The binder covers a largely hydrophobic surface of a bacterial GIY-YIG domain-containing protein, where strands lie beside a helix, bordered by loops from both ends of the chain. Nothing here has been measured: the structures and all effects on binding are computed predictions.

Target sequence: MAKSAQLVSPLRLIKWYSRWQKKEEWAKVPRNLRGIYVLNIYDPKSDCYNVKYVGMATSGMGIRGRLGSHARSKRKRNKWTHFSFFVVWENIRNDEISELEGLFREIYRKDAQANSLNKQKGSRRIKQIRVQKPSKWRER

The starting design is a helical minibinder of 87 residues: MKKIKIIKFSKEEVKLMAKLAGNPDEYFTNPKSNKELIKFLSKLDDYEQLFVDFYAIAFIMYGGNPKKAFIIASKVLNLYIKRLEKQ

Structure prediction before any mutation:
């Protein structure tokens, strides 16, 4: 009847999440999930999953579709080895997901030591951030 | 007057957050672990509860490094608060 994750997440934003899945498993991600995803590159020498990209999905193809696009990209398909994703609660609006993505992108861009340790190149300025009141994220 | 939220957790509380972040299936499928997480979260104010979400994301982003995750999640929360105060 219920999935293995039957118990209700007590977290404010995250309904459930998965970590460091092999790139080849992207098609096993359920369709139509909204949230944040992370592309990682695994370094066996350091046993570390370094961030390469932070993205979001709000509608349409969902997280699965976004991962598939990255997996098929000729320029990018060999630039990552693993992915992680965070499914948000249904009451979290699409603009709130965009704001969450933007917050993490801005901090990642400014973190010179994280870039150095993760061998990550590039960063992106946050462009369209609209901040929500915290109590609104608490409500479901 | 502007208010800044200082996030402080004991070493034991940081251990719990790292355990959650690294073992999501454990907390979503094991009733004892799920109740432990609920009990922990129930003691936190709204920003602290949101910090736990940010910590899980940062933990995964930064390869499971507990100290880095705490630093990053703290910066994300402070940026979020700063932007709320500008509206």
């Amino acid at each position: 009847m219920a999935k293995s994750a039957q118990l209700v997440s007590p977290l404010r934003l995250i309904k459930w999440y998965s970590r460091w899945q092999k790139k080849e498993e992207w098609a096993k991600v359920p369709r139509n999930l909204r949230g944040i995803y992370v592309l990682n590159i695994y370094d066996p020498k350091s046993d570390c999953y370094n961030v390469k990209y932070v993205g979001m999905a709000t509608s349409g193809m969902g997280i699965r579709g976004r991962l598939g696009s990255h997996a098929r990209s000729k320029r990018k398909r060999n630039k990552w080895t693993h992915f992680s994703f965070f499914v948000v609660w249904e009451n979290i609006r699409n603009d709130e997901i965009s704001e969450l993505e933007g917050l993490f992108r801005e901090i990642y861009r400014k973190d010179a030591q994280a870039n150095s340790l993760n061998k990550q190149k590039g960063s992106r300025r946050i462009k369209q951030i609209r901040v929500q009141k915290p109590s609104k994220w608490r409500e479901r | 007057m502007k208010k800044i939220k200082i996030i402080k957790f004991s070493k034991e509380e940081v251990k719990l957050m790292a355990k959650l972040a690294g073992n999501p299936d454990e907390y979503f499928t094991n009733p004892k672990s799920n109740k432990e997480l609920i009990k922990f979260l129930s003691k936190l104010d709204d920003y602290e509860q949101l910090f736990v979400d940010f910590y899980a994301i940062a933990f995964i982003m930064y390869g499971g490094n507990p100290k880095k995750a705490f630093i990053i999640a703290s910066k994300v929360l402070n940026l979020y608060i700063k932007r709320l105060e500008k509206q």

The first candidate changes D to S at position 46, Y to L at 47, F to Q at 59 and L to P at 84. Predicted affinity decreases relative to the start, which serves as the running best. The binder loses the salt bridge from position 46 to target R12 and the packing of position 84 against target V131 and P134, and its pose shifts. Proline may also disturb helix 5, but the individual effects cannot be separated.

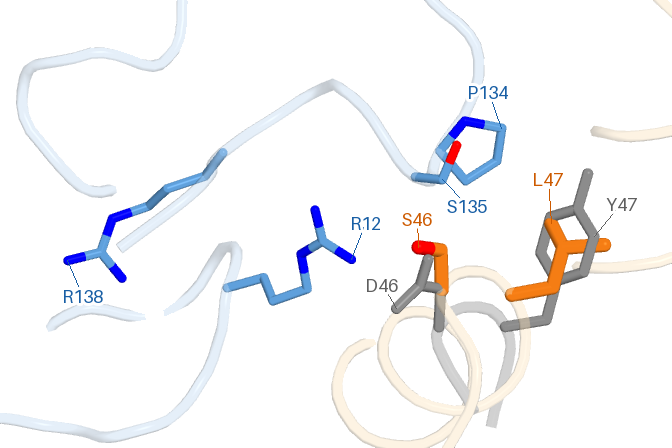
D to S at position 46 and Y to L at 47 (old side chains gray, new orange), with target R12, P134 and S135 in blue. Dashes in these pictures mark polar contacts in a single prediction; the discussion ignores those that don't recur across predictions.

Changing L to F at position 50, M to F at 61, Y to F at 62 and L to I at 79 is predicted to impair binding. Binder M61 reaches target V54, F104 and Y108, whereas F61 turns toward strand residues including I36 and F86. The pose shifts, and helix 1 loses its backbone hydrogen bonds to target Y17 and R19. Other binder residues take up these partners, apparently without compensating.

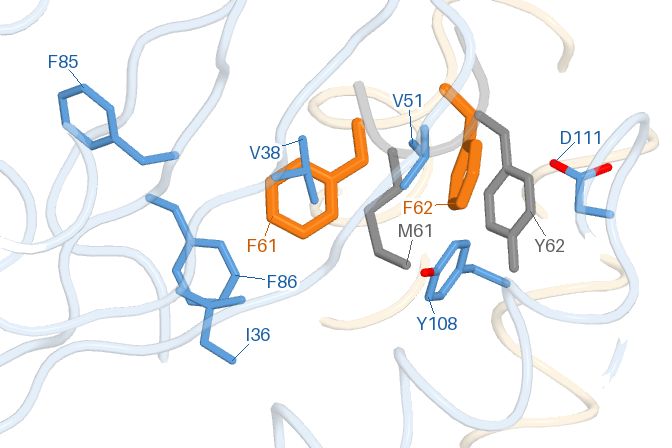
M to F at position 61 and Y to F at 62, with target I36, V38, V51, F86 and Y108.

A lone mutation, L to K at position 84, leaves predicted affinity about the same and is not kept. Lysine gives up leucine's contacts with target V131 and P134, suggesting that this packing near the binder's end contributes little.

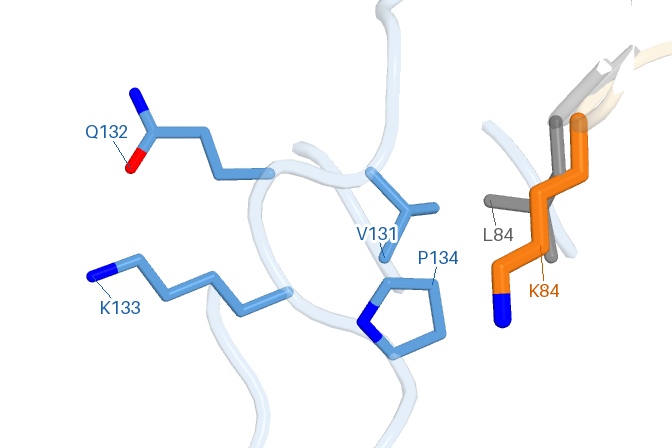
L to K at position 84, beside target V131 through P134.

The next candidate combines P to A at position 31, I to T at 38, L to E at 41 and D to E at 53. It comes out far behind in the prediction. Binder E53 preserves the hydrogen bonds to the backbone of target R12, L13 and I14, but helix 3 largely lets go of target L7 and P10, and the salt bridge to target R12 disappears. Polar side chains plausibly make poor partners for the nonpolar proline ring.

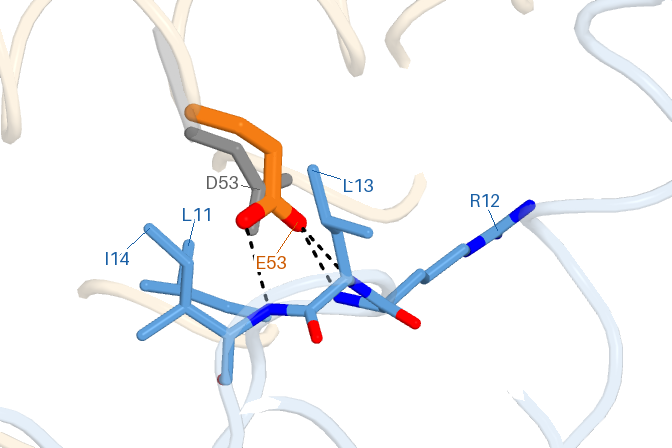
D to E at position 53, with target L11 through I14.

With L to E at position 20, A to G at 21, A to S at 56 and L to E at 84, the design underperforms in silico. Binder positions 20 and 21 lose their backbone hydrogen bonds to target Y17, the leucine's contact with target L11 goes, and the pose shifts. A new charge beside a flexible glycine may unsettle helix 1.

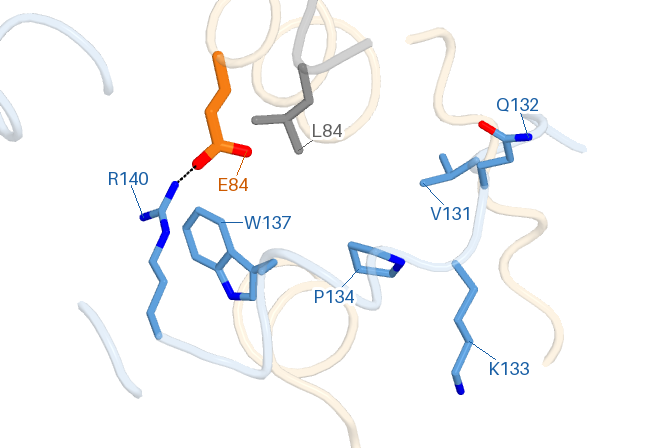
L to E at position 84, near target V131, P134 and W137.

Mutating F to Y at position 54 is predicted to improve binding, and this candidate becomes the running best. The ring still lies against target L100 and F104 but leaves W137, while binder I60 gains contact with target Y17. The benefit belongs to this one mutation, although the contacts do not clearly explain it: no hydrogen bond from the new hydroxyl to the target appears.

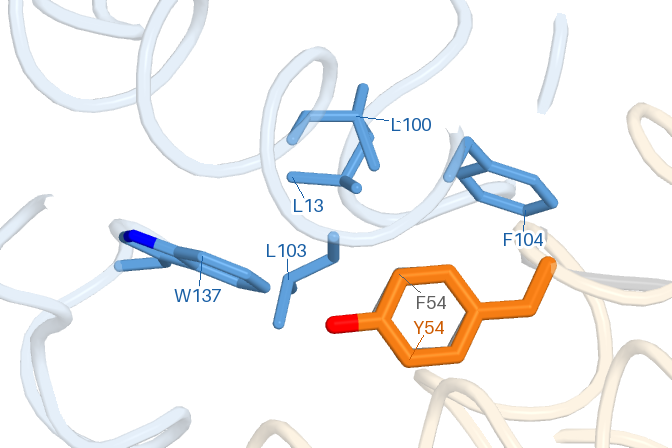
F to Y at position 54, among target L13, L100, F104 and W137.

On that background come T to K at position 29, I to M at 57, R to Y at 83 and L to T at 84. Predicted affinity decreases. Binder M57 keeps isoleucine's hydrophobic partners and adds target I36, but Y83 cannot reproduce arginine's salt bridge to target E106. That loss, along with a lost hydrogen bond from binder N34 to target V8, may outweigh the extra packing.

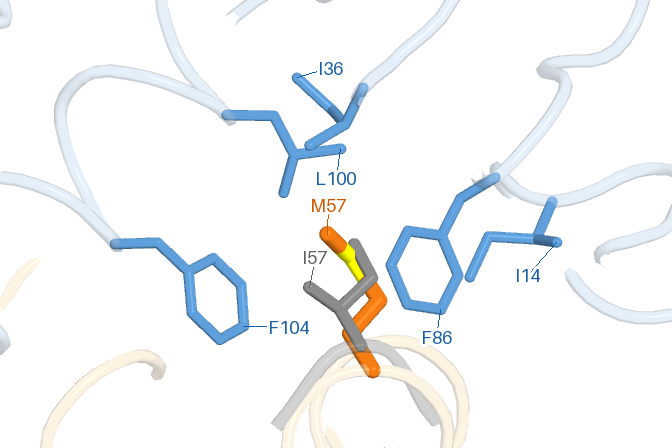
I to M at position 57, with target I14, I36, F86, L100 and F104.

Tried alone, D to E at position 53 comes out level in the prediction, so the running best stands. Both carboxylates hydrogen-bond to the backbone of target R12, L13 and I14. This loop seems to accommodate either length of acidic side chain.

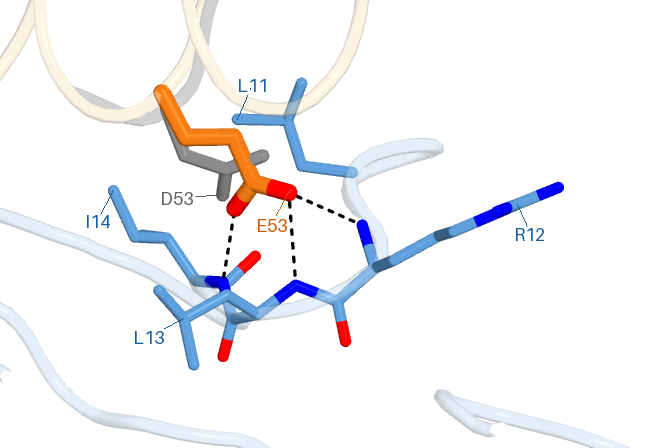
D to E at position 53, beside the target loop from L11 to I14.

Replacing G with a larger residue, G to L at position 22, makes no clear difference to predicted affinity and is set aside. The backbone hydrogen bond to target R19 persists and leucine adds packing against target W20, while contacts elsewhere with target Y17 and D111 lapse.

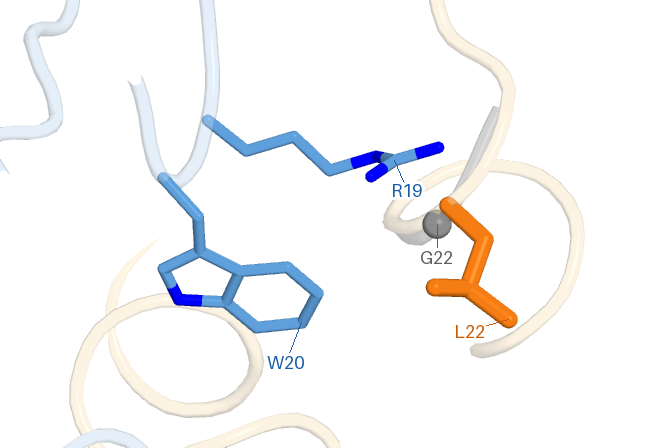
G to L at position 22, with target R19 and W20.

A candidate with A to G at position 69 performs about as well in silico as the running best, which stays. Neither residue has a stable contact with the target, and the rearrangements elsewhere, including a new hydrogen bond from binder Y80 to target I129, bring no net advantage.

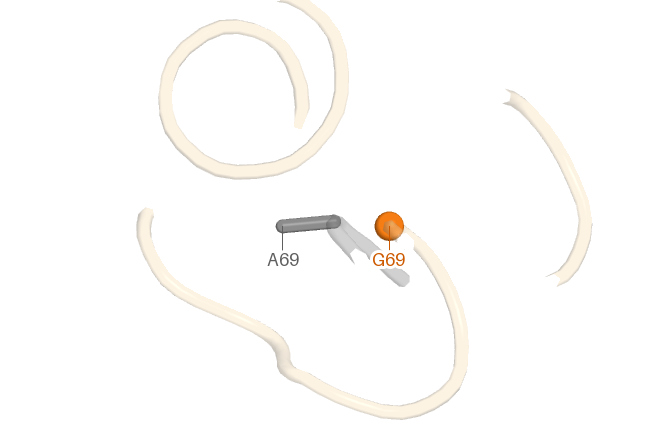
A to G at position 69, with no target residue near enough to draw.

Together, L to A at position 20, G to Y at 22, E to K at 26 and I to T at 72 leave predicted binding essentially unchanged, and none is adopted. Binder Y22 rests against target R19 and W20, while A20 no longer reaches target L11 and T72 only grazes target I107. Gains and losses may cancel, and the backbone hydrogen bonds of helix 1 survive.

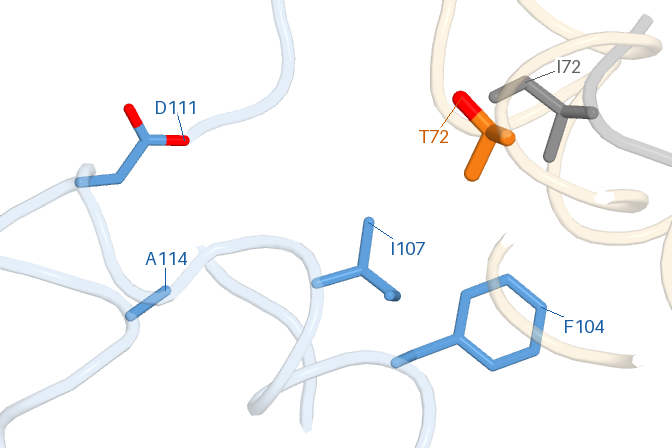
I to T at position 72, near target F104, I107 and D111.

Another candidate carries F to W at position 28, Y to H at 47, A to G at 56 and L to A at 84, and comes out behind in the prediction. Binder F28 and A56 both touch target Y17, and neither replacement does. Poorer packing around that tyrosine is a possible cause, as is glycine's tendency to destabilize a helix.

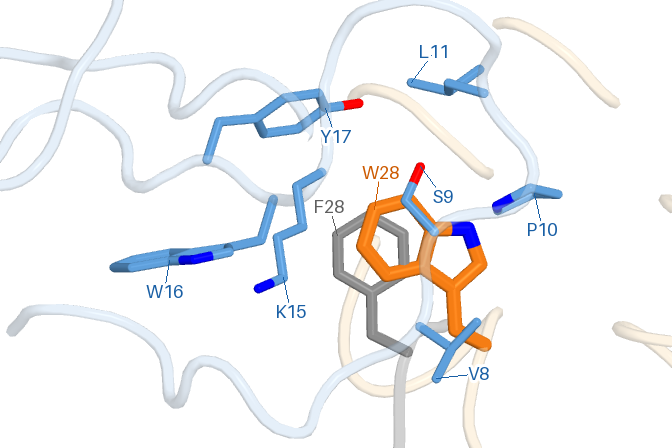
F to W at position 28, with target S9, P10, L11, W16 and Y17.

When the mutations are N to F at position 34, Y to F at 47, D to Y at 53 and Q to I at 87, predicted affinity decreases sharply. Binder Y53 touches target L11 and L13 but makes none of the carboxylate's hydrogen bonds. Binder F34 and I87 likewise forfeit bonds to the backbone of target V8 and V131, and the pose shifts. Packing probably cannot replace these polar interactions, though no single mutation can be blamed.

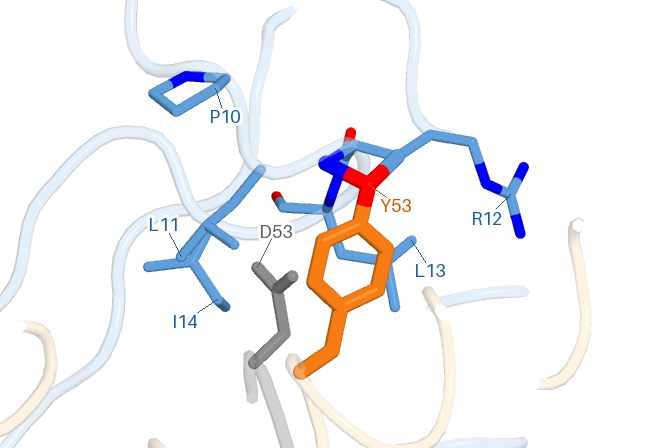
D to Y at position 53, alongside target P10 through I14.

The combination of A to F at position 21, G to F at 63, G to V at 64 and K to V at 75 underperforms in silico. Binder position 63 loses its backbone pairing with target Y49, and position 75 its salt bridge to target D111. In the altered pose, helix 1 also loses its hydrogen bonds to target Y17 and R19. The small original residues may permit a close backbone approach that bulkier ones obstruct.

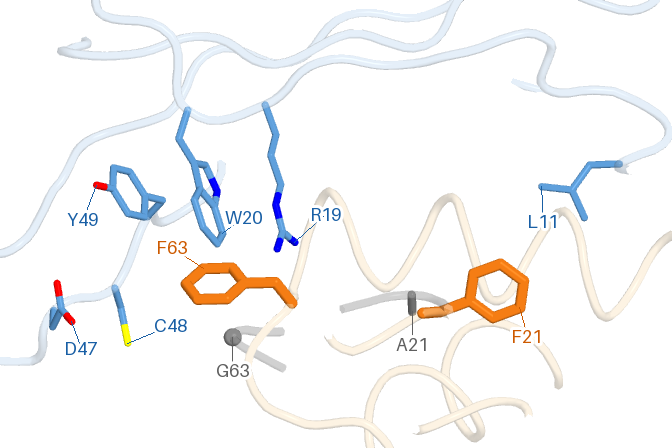
G to F at position 63 and A to F at 21, with the old binder overlaid on the new pose, near target L11, R19, W20 and Y49.

The next candidate combines G to L at position 22, N to Q at 34, D to E at 53 and A to V at 56. It comes out ahead in the prediction and becomes the running best. Binder V56 reaches target I14 as well as Y17, L22 packs against target W20, and Q34 and E53 preserve their predecessors' hydrogen bonds. The mutations at 22 and 53 are each neutral alone, so the gain presumably comes from position 56, position 34 or the combination.

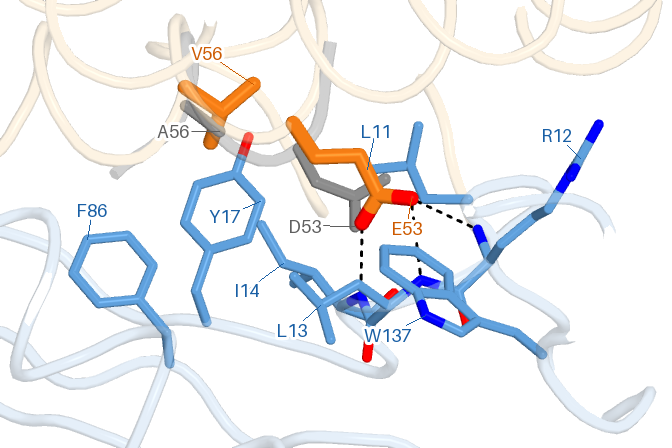
D to E at position 53 and A to V at 56, with target L11 through I14, Y17 and F86.

From there, L to F at position 22, F to M at 28, D to W at 46 and Y to F at 62 leave predicted affinity about level, and the running best is retained. Binder F22 adds packing against target R19, but M28 covers less surface, W46 loses the salt bridge to target R12, and F62 trades a hydrogen bond to target D111 for contact with target Y108. Why these losses cost so little is unclear.

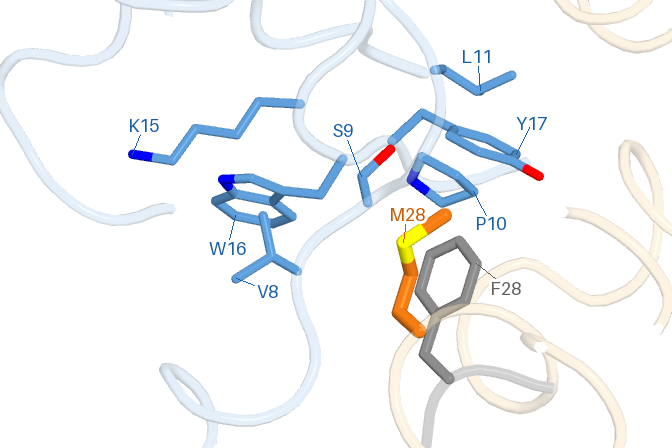
F to M at position 28, near target S9, P10, L11 and Y17.

The best design overall carries G to L at position 22, N to Q at 34, D to E at 53, F to Y at 54 and A to V at 56, and its interface is predicted with confidence.

Final sequence: MKKIKIIKFSKEEVKLMAKLALNPDEYFTNPKSQKELIKFLSKLDDYEQLFVEYYVIAFIMYGGNPKKAFIIASKVLNLYIKRLEKQ

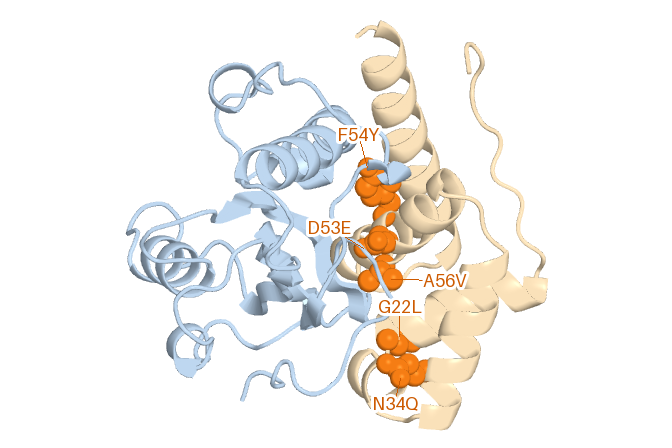
The final complex, with the target pale blue, the binder pale orange and side chains that differ from the start as orange spheres.

The predictions favor a binder whose helix 4 supplies both a polar anchor and hydrophobic packing. At position 53, either D or E can bond to the backbone of target R12 through I14. Y is preferred to F at 54, against target L100 and F104, while aliphatic side chains at 56, 57 and 60 and a flexible M at 61 cover the neighboring strands and helix. Binder I72, V76 and L79 extend this nonpolar cover over target I107.

Around that center, the favored designs keep an aromatic F at 28, an amide side chain at 34, hydrophobic residues at 38 and 41 against target P10, and small residues at 21 and 63, where the binder's backbone bonds to the target. Position 22 accepts varied side chains, and the packing at 84 appears dispensable. The changes to avoid are inferred from candidates with several mutations: removing the carboxylate at 53, making the contact face of helix 3 polar, putting an aromatic ring at 61, and crowding the backbone contacts with target Y17, R19 and Y49.